The target is Protein Wnt from Ciona intestinalis, and the binder is a 63-residue minibinder.

Target sequence: MSKLFVDAQEFERERRNRVKRRRRKKREINERTVNLSNNKFGREVILANMGKRCRCHGISNSCEAMTCWRTLPSFRKVGEILKQSYDNAVQVHVVKKYGRYILRPRNRERHSVGHRFLSFLRMSSDFCATTGRTCEPDKTGPNGCDEMCCERGYVIKTRHVTTKCGCTFTWCCNVTCHACNETRIEHVCL
Starting binder: MKHKLTDKQLLDALIDALGFMDELEEEMLSEAKDEEDREEIEKEIDEIYDEASEFIKEFEASL

Modelled complex:
């Protein structure tokens, strides 16, 4: 009896270990795919912002002949473009098609096809420090539960709020109000 | 400021961009017709790397 129970626990542990190893390998592939895409985006920014410089040759600098070469953009220009793209980055997931890994936006409705962007898989830990915050379950964007809670989920909390209601004017200048209880539903990030 | 990507991810992209600029240096030098052209190209490259070093230091200090 106890040996069969121990063997069953060992099989379940081995199953969990295989799942953890597969998740780690998939995470590594996904992260690599995103990093390569972001690096390619940065390199394309450099190529698109290269300039041209020419130097005149000839007697008395008359520009009878001209040598031209491509010039690098200033690194500050490239860095500012990357910083702007960082603020507008798109959350993606990785799909395998035709033996290749491709990035797909998680929210296709919010992102144009054909534009280049920086990509991320998961929100940063600083962005996701939202435990205890109230969120809206049906909204997209920063106040939506999916984005705010970073896939940790939320709980539904019922709040009872006492308000004044049914106010009536009585007997020359008296205002009488009832105490009314309202039930409000809040969604709170875990 | 909290961002969707980590600051490390942005720094890694900046460093890769700088490494790619280093790879482009040989292509720029191959376009030179004489030694004066090469000296001008090398001077421009040195100025860009000095600027990049300063930008990365500023970024790291802001983390």
């Amino acid at each position: 009896m106890s040996k069969l129970f121990v063997d069953a626990q060992e099989f379940e542990r081995e199953r969990r270990n295989r799942v953890k190893r597969r998740r780690r390998k998939k995470r590594e592939i996904n992260e690599r795919t995103v990093n390569l895409s972001n690096n390619k985006f940065g390199r394309e920014v450099i190529l698109a912002n290269m300039g041209k410089r020419c130097r005149c040759h000839g007697i008395s600098n008359s520009c009878e002949a001209m040598t031209c070469w491509r010039t690098l953009p200033s690194f500050r220009k490239v860095g500012e473009i990357l910083k702007q793209s960082y603020d507008n980055a798109v959350q993606v997931h990785v799909v395998k098609k035709y033996g290749r890994y491709i990035l797909r936006p998680r929210n296709r409705e919010r992102h144009s096809v054909g534009h280049r962007f920086l990509s991320f898989l998961r929100m940063s830990s600083d962005f996701c420090a939202t435990t205890g915050r109230t969120c809206e379950p049906d909204k997209t964007g920063p106040n939506g539960c999916d984005e705010m809670c970073c896939e940790r989920g939320y709980v539904i909390k019922t709040r009872h709020v006492t308000t004044k209601c049914g106010c009536t004017f009585t007997w020359c200048c008296n205002v009488t109000c009832h105490a009314c209880n309202e039930t409000r539903i809040e969604h709170v990030c875990l | 400021m909290k961002h969707k990507l980590t600051d490390k991810q942005l720094l890694d992209a900046l460093i890769d961009a700088l490494g790619f600029m280093d790879e482009l240096e040989e292509e720029m030098l191959s376009e030179a017709k004489d030694e004066e052209d090469r000296e001008e190209i090398e001077k421009e490259i040195d100025e860009i790397y000095d600027e990049a070093s300063e930008f990365i230091k500023e970024f790291e200090a802001s983390l």

Every pose and every verdict below is computed: each reports how a structure prediction model sees the interface, and none is a laboratory measurement.

The first round pairs two substitutions, H3D in the binder's N-terminal loop and E31Q near the end of its first helix. The pair ranks about level with the start, so the starting design remains the running best. H3 had packed against the target's Y86 and hydrogen-bonded to D87, and D3 keeps only a faint contact with F120. Q31 still lies on W69 and still hydrogen-bonds to the backbone of R70, perhaps because glutamine is polar like the glutamate it replaces. The contacts don't explain why losing those of H3 costs nothing here.

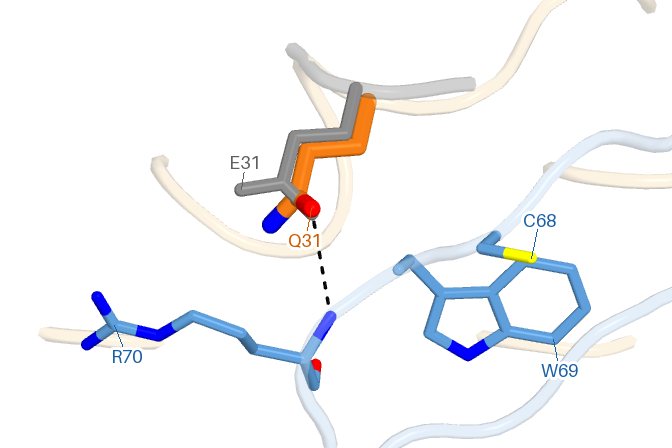
Close-up of E31Q, with the old side chain in gray, the new one in orange and the target's C68, W69 and R70 in blue. Each close-up shows one of several predicted models, with close polar atoms joined by dashes; the discussion ignores those that don't recur across predictions.

Next come A17M, in the middle of the first helix, and F55K, late in the second. The calculation favors this pair, which becomes the new running best. A17 had only grazed the target's I46, F75, V78 and L82, whereas M17 packs on G42, I46, V78 and L82. K55 keeps its contact with F75 but gives up those F55 had with R76 and G79. A likely contributor is the longer nonpolar side chain at 17, which covers more of a greasy surface, though the two changes aren't separated.

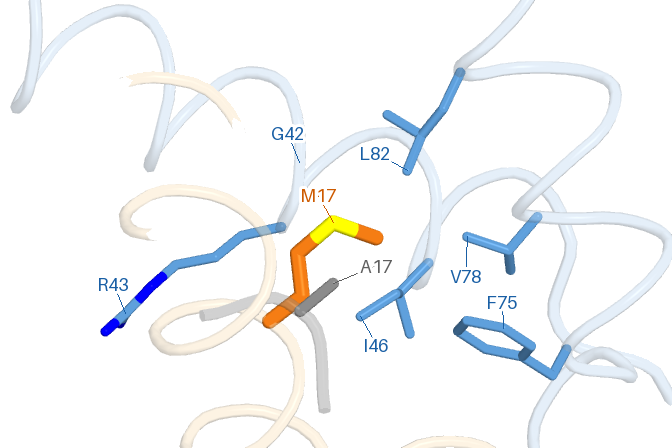
Close-up of A17M, with the target's G42, R43, I46, F75, V78 and L82.

On that design, H3D returns, this time with I48L in the second helix. The combination ranks far lower, and the running best stays put. L48 actually gains contacts, reaching S74 and F75 as well as the L72 that I48 already touched. D3 loses the packing on Y86 and the backbone hydrogen bond to S124, and only brushes F120, R122 and M123. The loop may suffer from putting an acid close to the target's own D87, but the same substitution cost nothing in the first round, so the blame stays open.

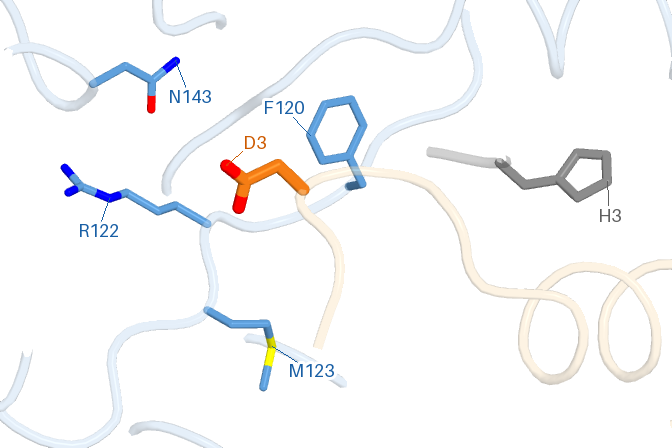
Close-up of H3D, with the old binder laid onto the new pose and the target's F120, R122, M123 and N143.

H3D appears again, now with Q9E near the start of the first helix and E51K in the second. This trio is strongly disfavored, and the running best is unchanged. The model can't place any of the three new side chains with confidence. Q9 and E51 had made only slight contacts, with V34, N35 and S119 and with F75 respectively, so H3 was the one with most to lose. Nothing in the contacts says which of the three changes matters most.

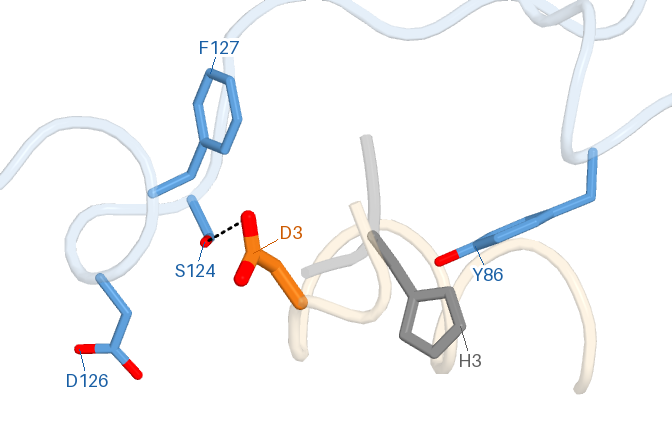
Close-up of H3D, with the target's Y86, S124, D126 and F127.

The following round tries H3S, K33Q in the loop between the helices, and D37K at the start of the second helix. It ranks far worse, and the running best carries on. D37 had formed a salt bridge with the target's R55 and hydrogen bonds to H57 and T67, while K33 merely grazed T67. None of the replacements settles into a clear position. One probable factor is charge: a lysine at 37 faces R55 with like charge where there had been an attraction.

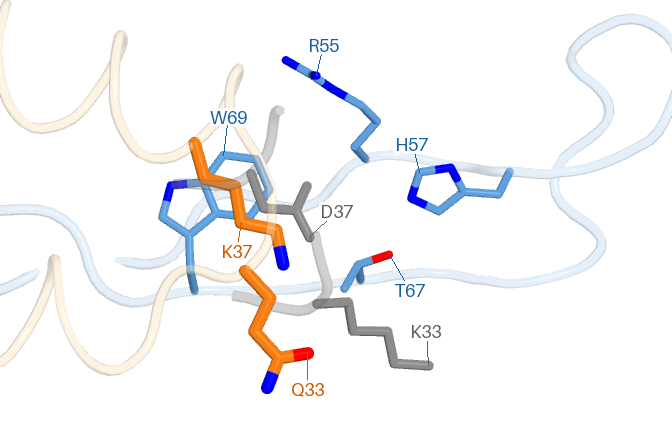
Close-up of D37K and K33Q, with the target's R55, H57, T67 and W69.

H3N, M17P and D34N are then made together, the last of them in the loop between the helices. The modelled interface deteriorates badly, and the running best is kept. M17 had packed on G42, I46, V78 and L82, and D34 had hydrogen-bonded to H57; the new residues have no dependable placement. Proline is a poor fit for the middle of a helix, which may be a large part of the trouble, although two other changes came with it.

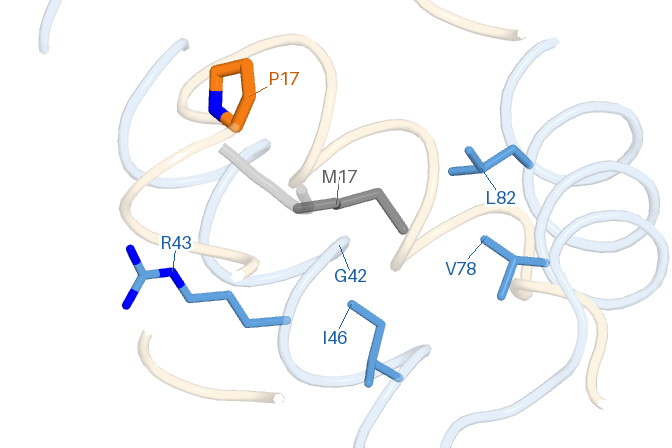
Close-up of M17P, with the variant laid onto the earlier design's pose and the target's G42, R43, I46, V78 and L82.

L5N, in the N-terminal loop, and D37Y come next. They rank far lower, so the running best doesn't move. L5 had packed on Y86, L118 and F120, and N5 is left with a glancing touch on R122. Y37 still packs on R55, H57 and T67, but the salt bridge and hydrogen bonds of D37 are gone. The likely reading is that both sites lose their matching chemistry, a nonpolar contact at 5 and a charge pair at 37.

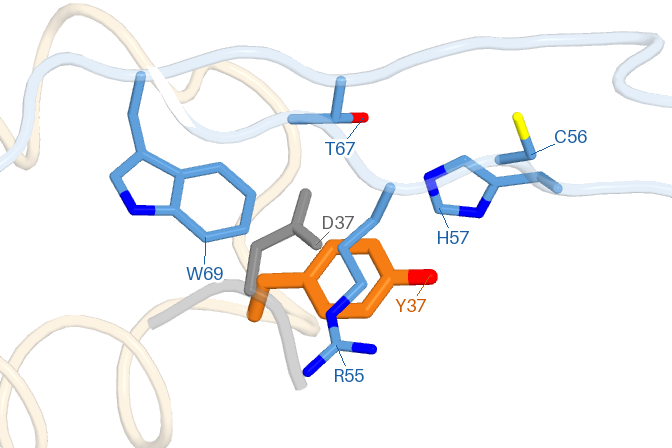
Close-up of D37Y, with the target's R55, C56, H57, T67 and W69.

Three conservative substitutions follow: T6S in the N-terminal loop, M28L toward the end of the first helix, and I48V in the second. The set ranks better and becomes the new running best. Residue 6 has no steady contact before or after. L28 packs on M50, R70 and L72, where M28 had T71 and L72, and V48 keeps the contact with L72. E31 also gains a salt bridge with R70. Leucine is nonpolar like the M50 and L72 it meets, which may help, but the three changes share the credit.

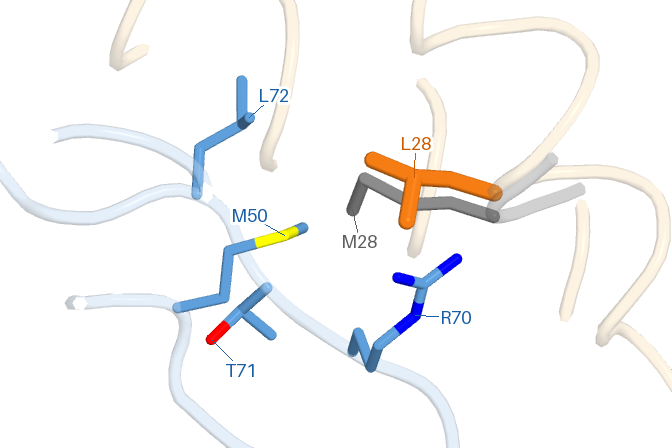
Close-up of M28L, with the target's M50, R70, T71 and L72.

The next trio is E27F and E31N in the first helix with E44F in the second. It is heavily disfavored, and the running best stands. E27 and E31 had both formed salt bridges with the target's R70, and E44 had one with R53 plus a hydrogen bond to W69. The replacements have no trustworthy pose. The probable reason is the removal of three negative charges that faced arginines.

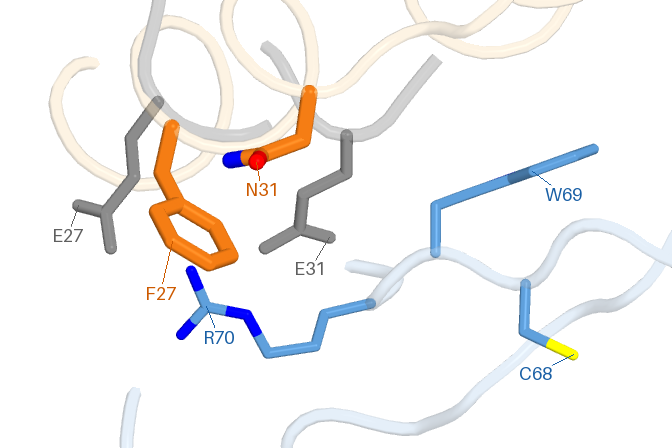
Close-up of E31N and E27F, with the variant laid onto the earlier design's pose and the target's C68, W69 and R70.

Two asparagines are tried early in the first helix, Q9N and A13N. They leave the ranking about where it was, so the running best is retained. N13 gains a hydrogen bond to the backbone of N38, where A13 had only grazed N38 and N39. N9 trades a loose set of contacts around V34, N35, N38, S119 and F120 for a light one with Y86. Polar side chains seem tolerable at this edge, without a visible benefit.

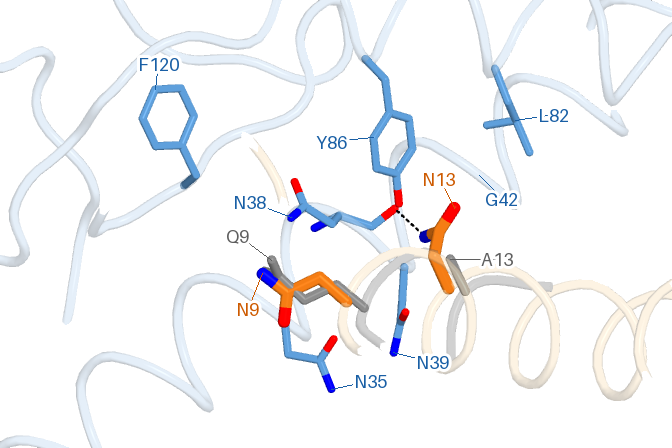
Close-up of A13N and Q9N, with the target's N35, N38, N39, G42, L82, Y86 and F120.

K8E, M17F and F20Y, all in the first helix, form the next set. The calculation ranks it far worse, and the running best remains. Residue 8 touches nothing steadily in either version. F17 packs on I46 and V78 but drops G42 and L82, and Y20 keeps R43 and I46 but loses L47. D16 also loses its salt bridge with R43. Tyrosine's added hydroxyl may sit poorly beside nonpolar neighbors, yet these losses look modest for so large a drop.

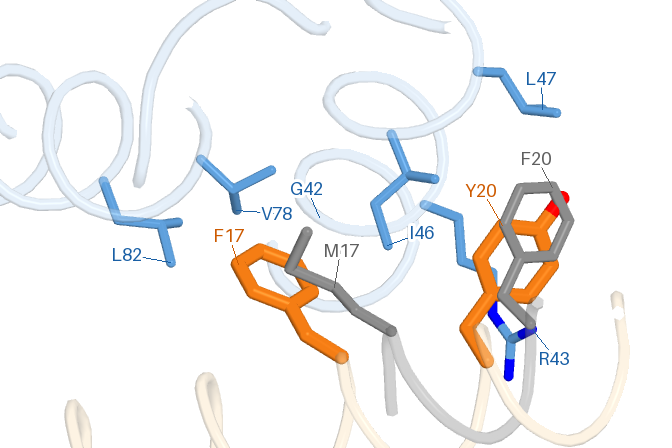
Close-up of M17F and F20Y, with the target's G42, R43, I46, L47, V78 and L82.

Another trio combines Q9L, E31M and D37Q. It falls far down the ranking, leaving the running best as it was. E31 had paired with R70 and packed on W69, D37 had paired with R55, and the model is unsure where any of the new side chains go. Taking negative charge away from two arginines at once is a reasonable suspect.

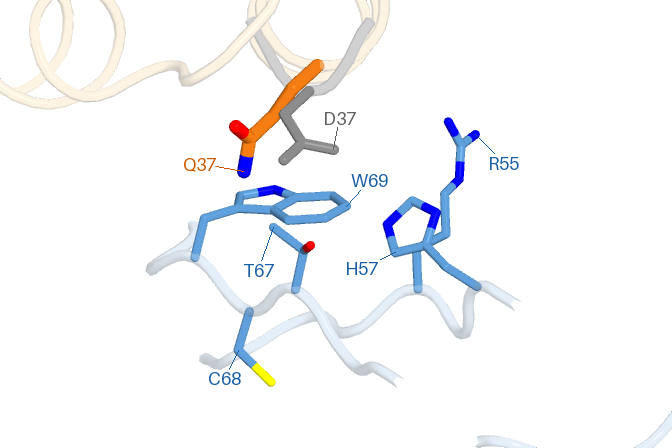
Close-up of D37Q, with the target's R55, H57, T67, C68 and W69.

K4Q, L28E and D34G are tested together. The modelled interface is much poorer, and the running best is not replaced. K4 had hydrogen-bonded to the backbone of D87 and packed on A89, F120 and M123; L28 had packed on M50, R70 and L72; D34 had a salt bridge with R55. No replacement is placed reliably. A charged glutamate beside M50 and L72 is one plausible problem among three.

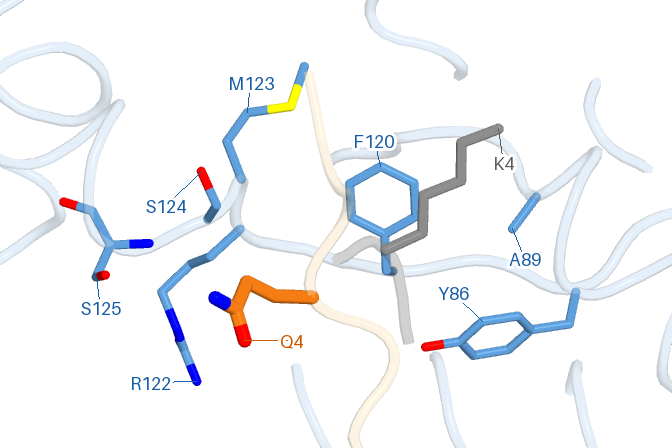
Close-up of K4Q, with the target's Y86, A89, F120, R122, M123, S124 and S125.

The round after that makes F20D, E31Y and E44R. It ranks far lower, and the running best holds. F20 had packed on R43, I46 and L47, and E44 had a salt bridge with R53. All three new side chains lack a convincing position. At 44, arginine would turn an attraction to R53 into a repulsion, which probably hurts, as may an acid replacing an aromatic ring at 20.

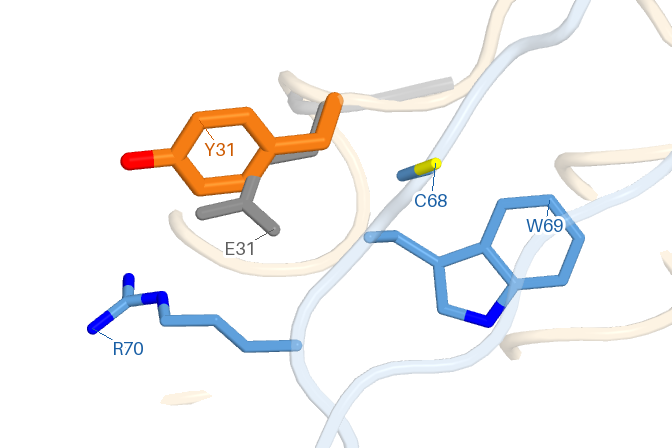
Close-up of E31Y, with the variant laid onto the earlier design's pose and the target's C68, W69 and R70.

L28M, V48I and K55F put back three residues of the starting design. The calculation strongly disfavors them, and the running best keeps its place. M28 loses M50, while I48 still packs on L72 and F55 still packs on F75. E31 loses its salt bridge with R70 and its hydrogen bond to that residue's backbone. The weakened hold on R70 may contribute, but the contacts don't fully account for the size of the fall.

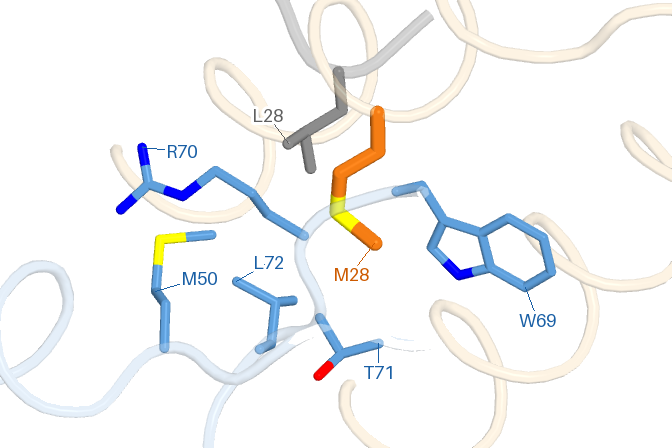
Close-up of L28M, with the target's M50, W69, R70, T71 and L72.

Now L5M, M17L and I41H, the last in the second helix, are combined. The trio ranks higher and becomes the new running best. M5 keeps the backbone hydrogen bond to Y86 and the packing on Y86, L118 and F120, and adds A89. L17 stays on G42 and I46 but lets go of L82. H41 still packs on W69 and now hydrogen-bonds to it as well, something isoleucine's side chain could not do. That gain is a sensible partial explanation, with the credit shared.

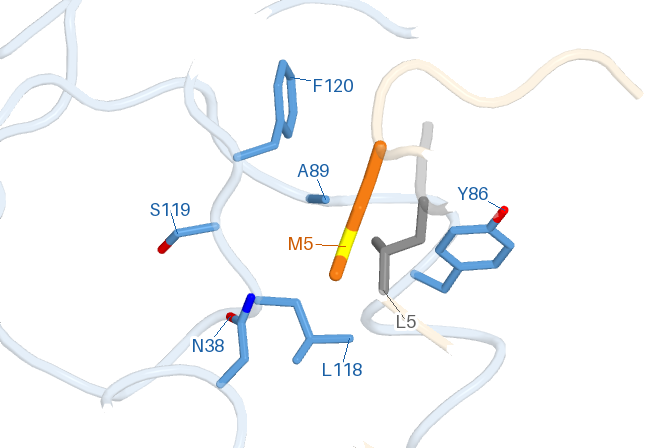
Close-up of L5M, with the target's N38, Y86, A89, L118, S119 and F120.

H3F and K33Q are made on this design. They rank worse, and the running best stays. H3 had packed on Y86 and D87, with a hydrogen bond to D87 and a backbone one to S124. F3 only skims Q91 and F120, and neighboring K2 and K4 lose contacts too. Q33 still packs on T67. The likelier source of the loss is therefore position 3, where phenylalanine can't replace histidine's polar contact with D87.

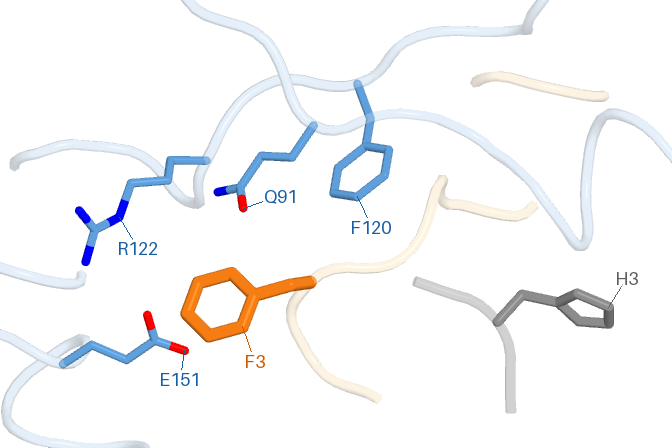
Close-up of H3F, with the old binder laid onto the new pose and the target's Q91, F120, R122 and E151.

M5L and H41I restore two earlier residues, and E27Q joins them. The set ranks worse, so the running best is again unchanged. L5 loses the backbone hydrogen bond to Y86 and the packing on A89 and L118. I41 keeps W69 without the hydrogen bond, and Q27 barely reaches R70, where E27 had a salt bridge. The loss of charge at 27 probably plays a part, alongside the two reversions.

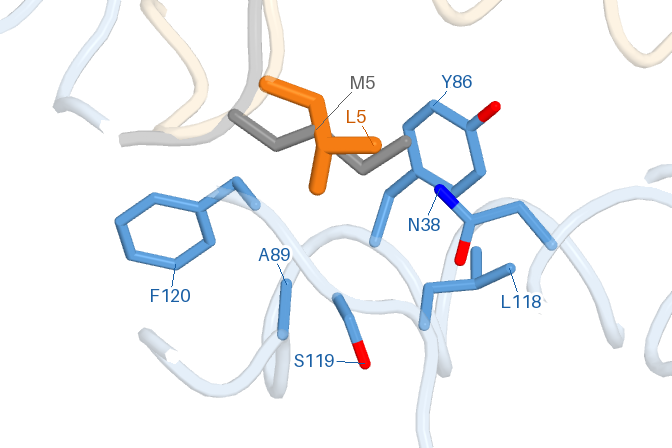
Close-up of M5L, with the target's N38, Y86, A89, L118, S119 and F120.

The overall best is thus the design carrying L5M, T6S, A17L, M28L, I41H, I48V and F55K relative to the start. It ranks far better than the starting design, and its modelled interface is a confident one.

Final binder: MKHKMSDKQLLDALIDLLGFMDELEEELLSEAKDEEDREEHEKEIDEVYDEASEKIKEFEASL

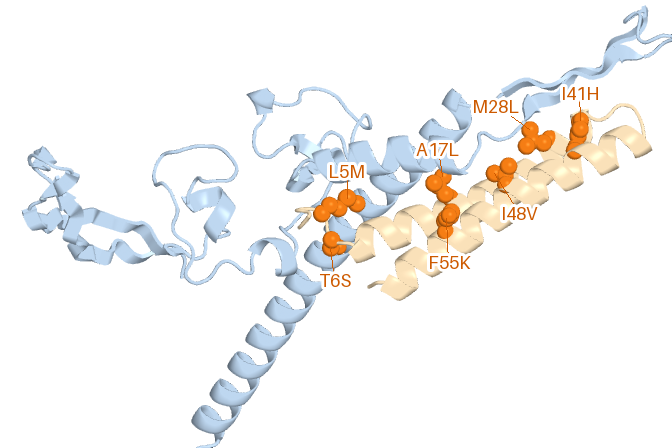
The whole final complex, with the target in pale blue, the binder in pale orange and the side chains that differ from the start as orange spheres.

What the predictions favor for this target is a binder that matches two kinds of surface. The first is nonpolar. Positions 17, 20 and 28 of the binder meet the target's I46, L47, M50 and L72, and call for greasy side chains. Methionine and leucine at 17 both appear in favored sets, while proline and phenylalanine appear in strongly disfavored ones. Leucine at 28 does well in company, and V48 is enough to cover L72. At 55, lysine keeps contact with F75 and belongs to the better designs.

The second surface is rich in arginine. E27 and E31 face R70, D37 faces R55, and E44 faces R53, so acids suit these positions. Most sets that remove these charges rank lower, usually far lower, though always with other changes present. The exception is E31Q, which came with H3D in a round that made no difference. Reversing the charge, as in D37K or E44R, looks especially risky. H41 adds a polar contact with W69 that isoleucine lacks.

In the N-terminal loop, M5 suits the pocket around Y86, A89, L118 and F120, and polar asparagine there looks like a poor trade. H3 is best left alone: aspartate, serine, asparagine and phenylalanine never improve the ranking, although none was tried by itself. K4, which pairs with the target's E147, also looks worth keeping, on the thinner evidence of a single combined round.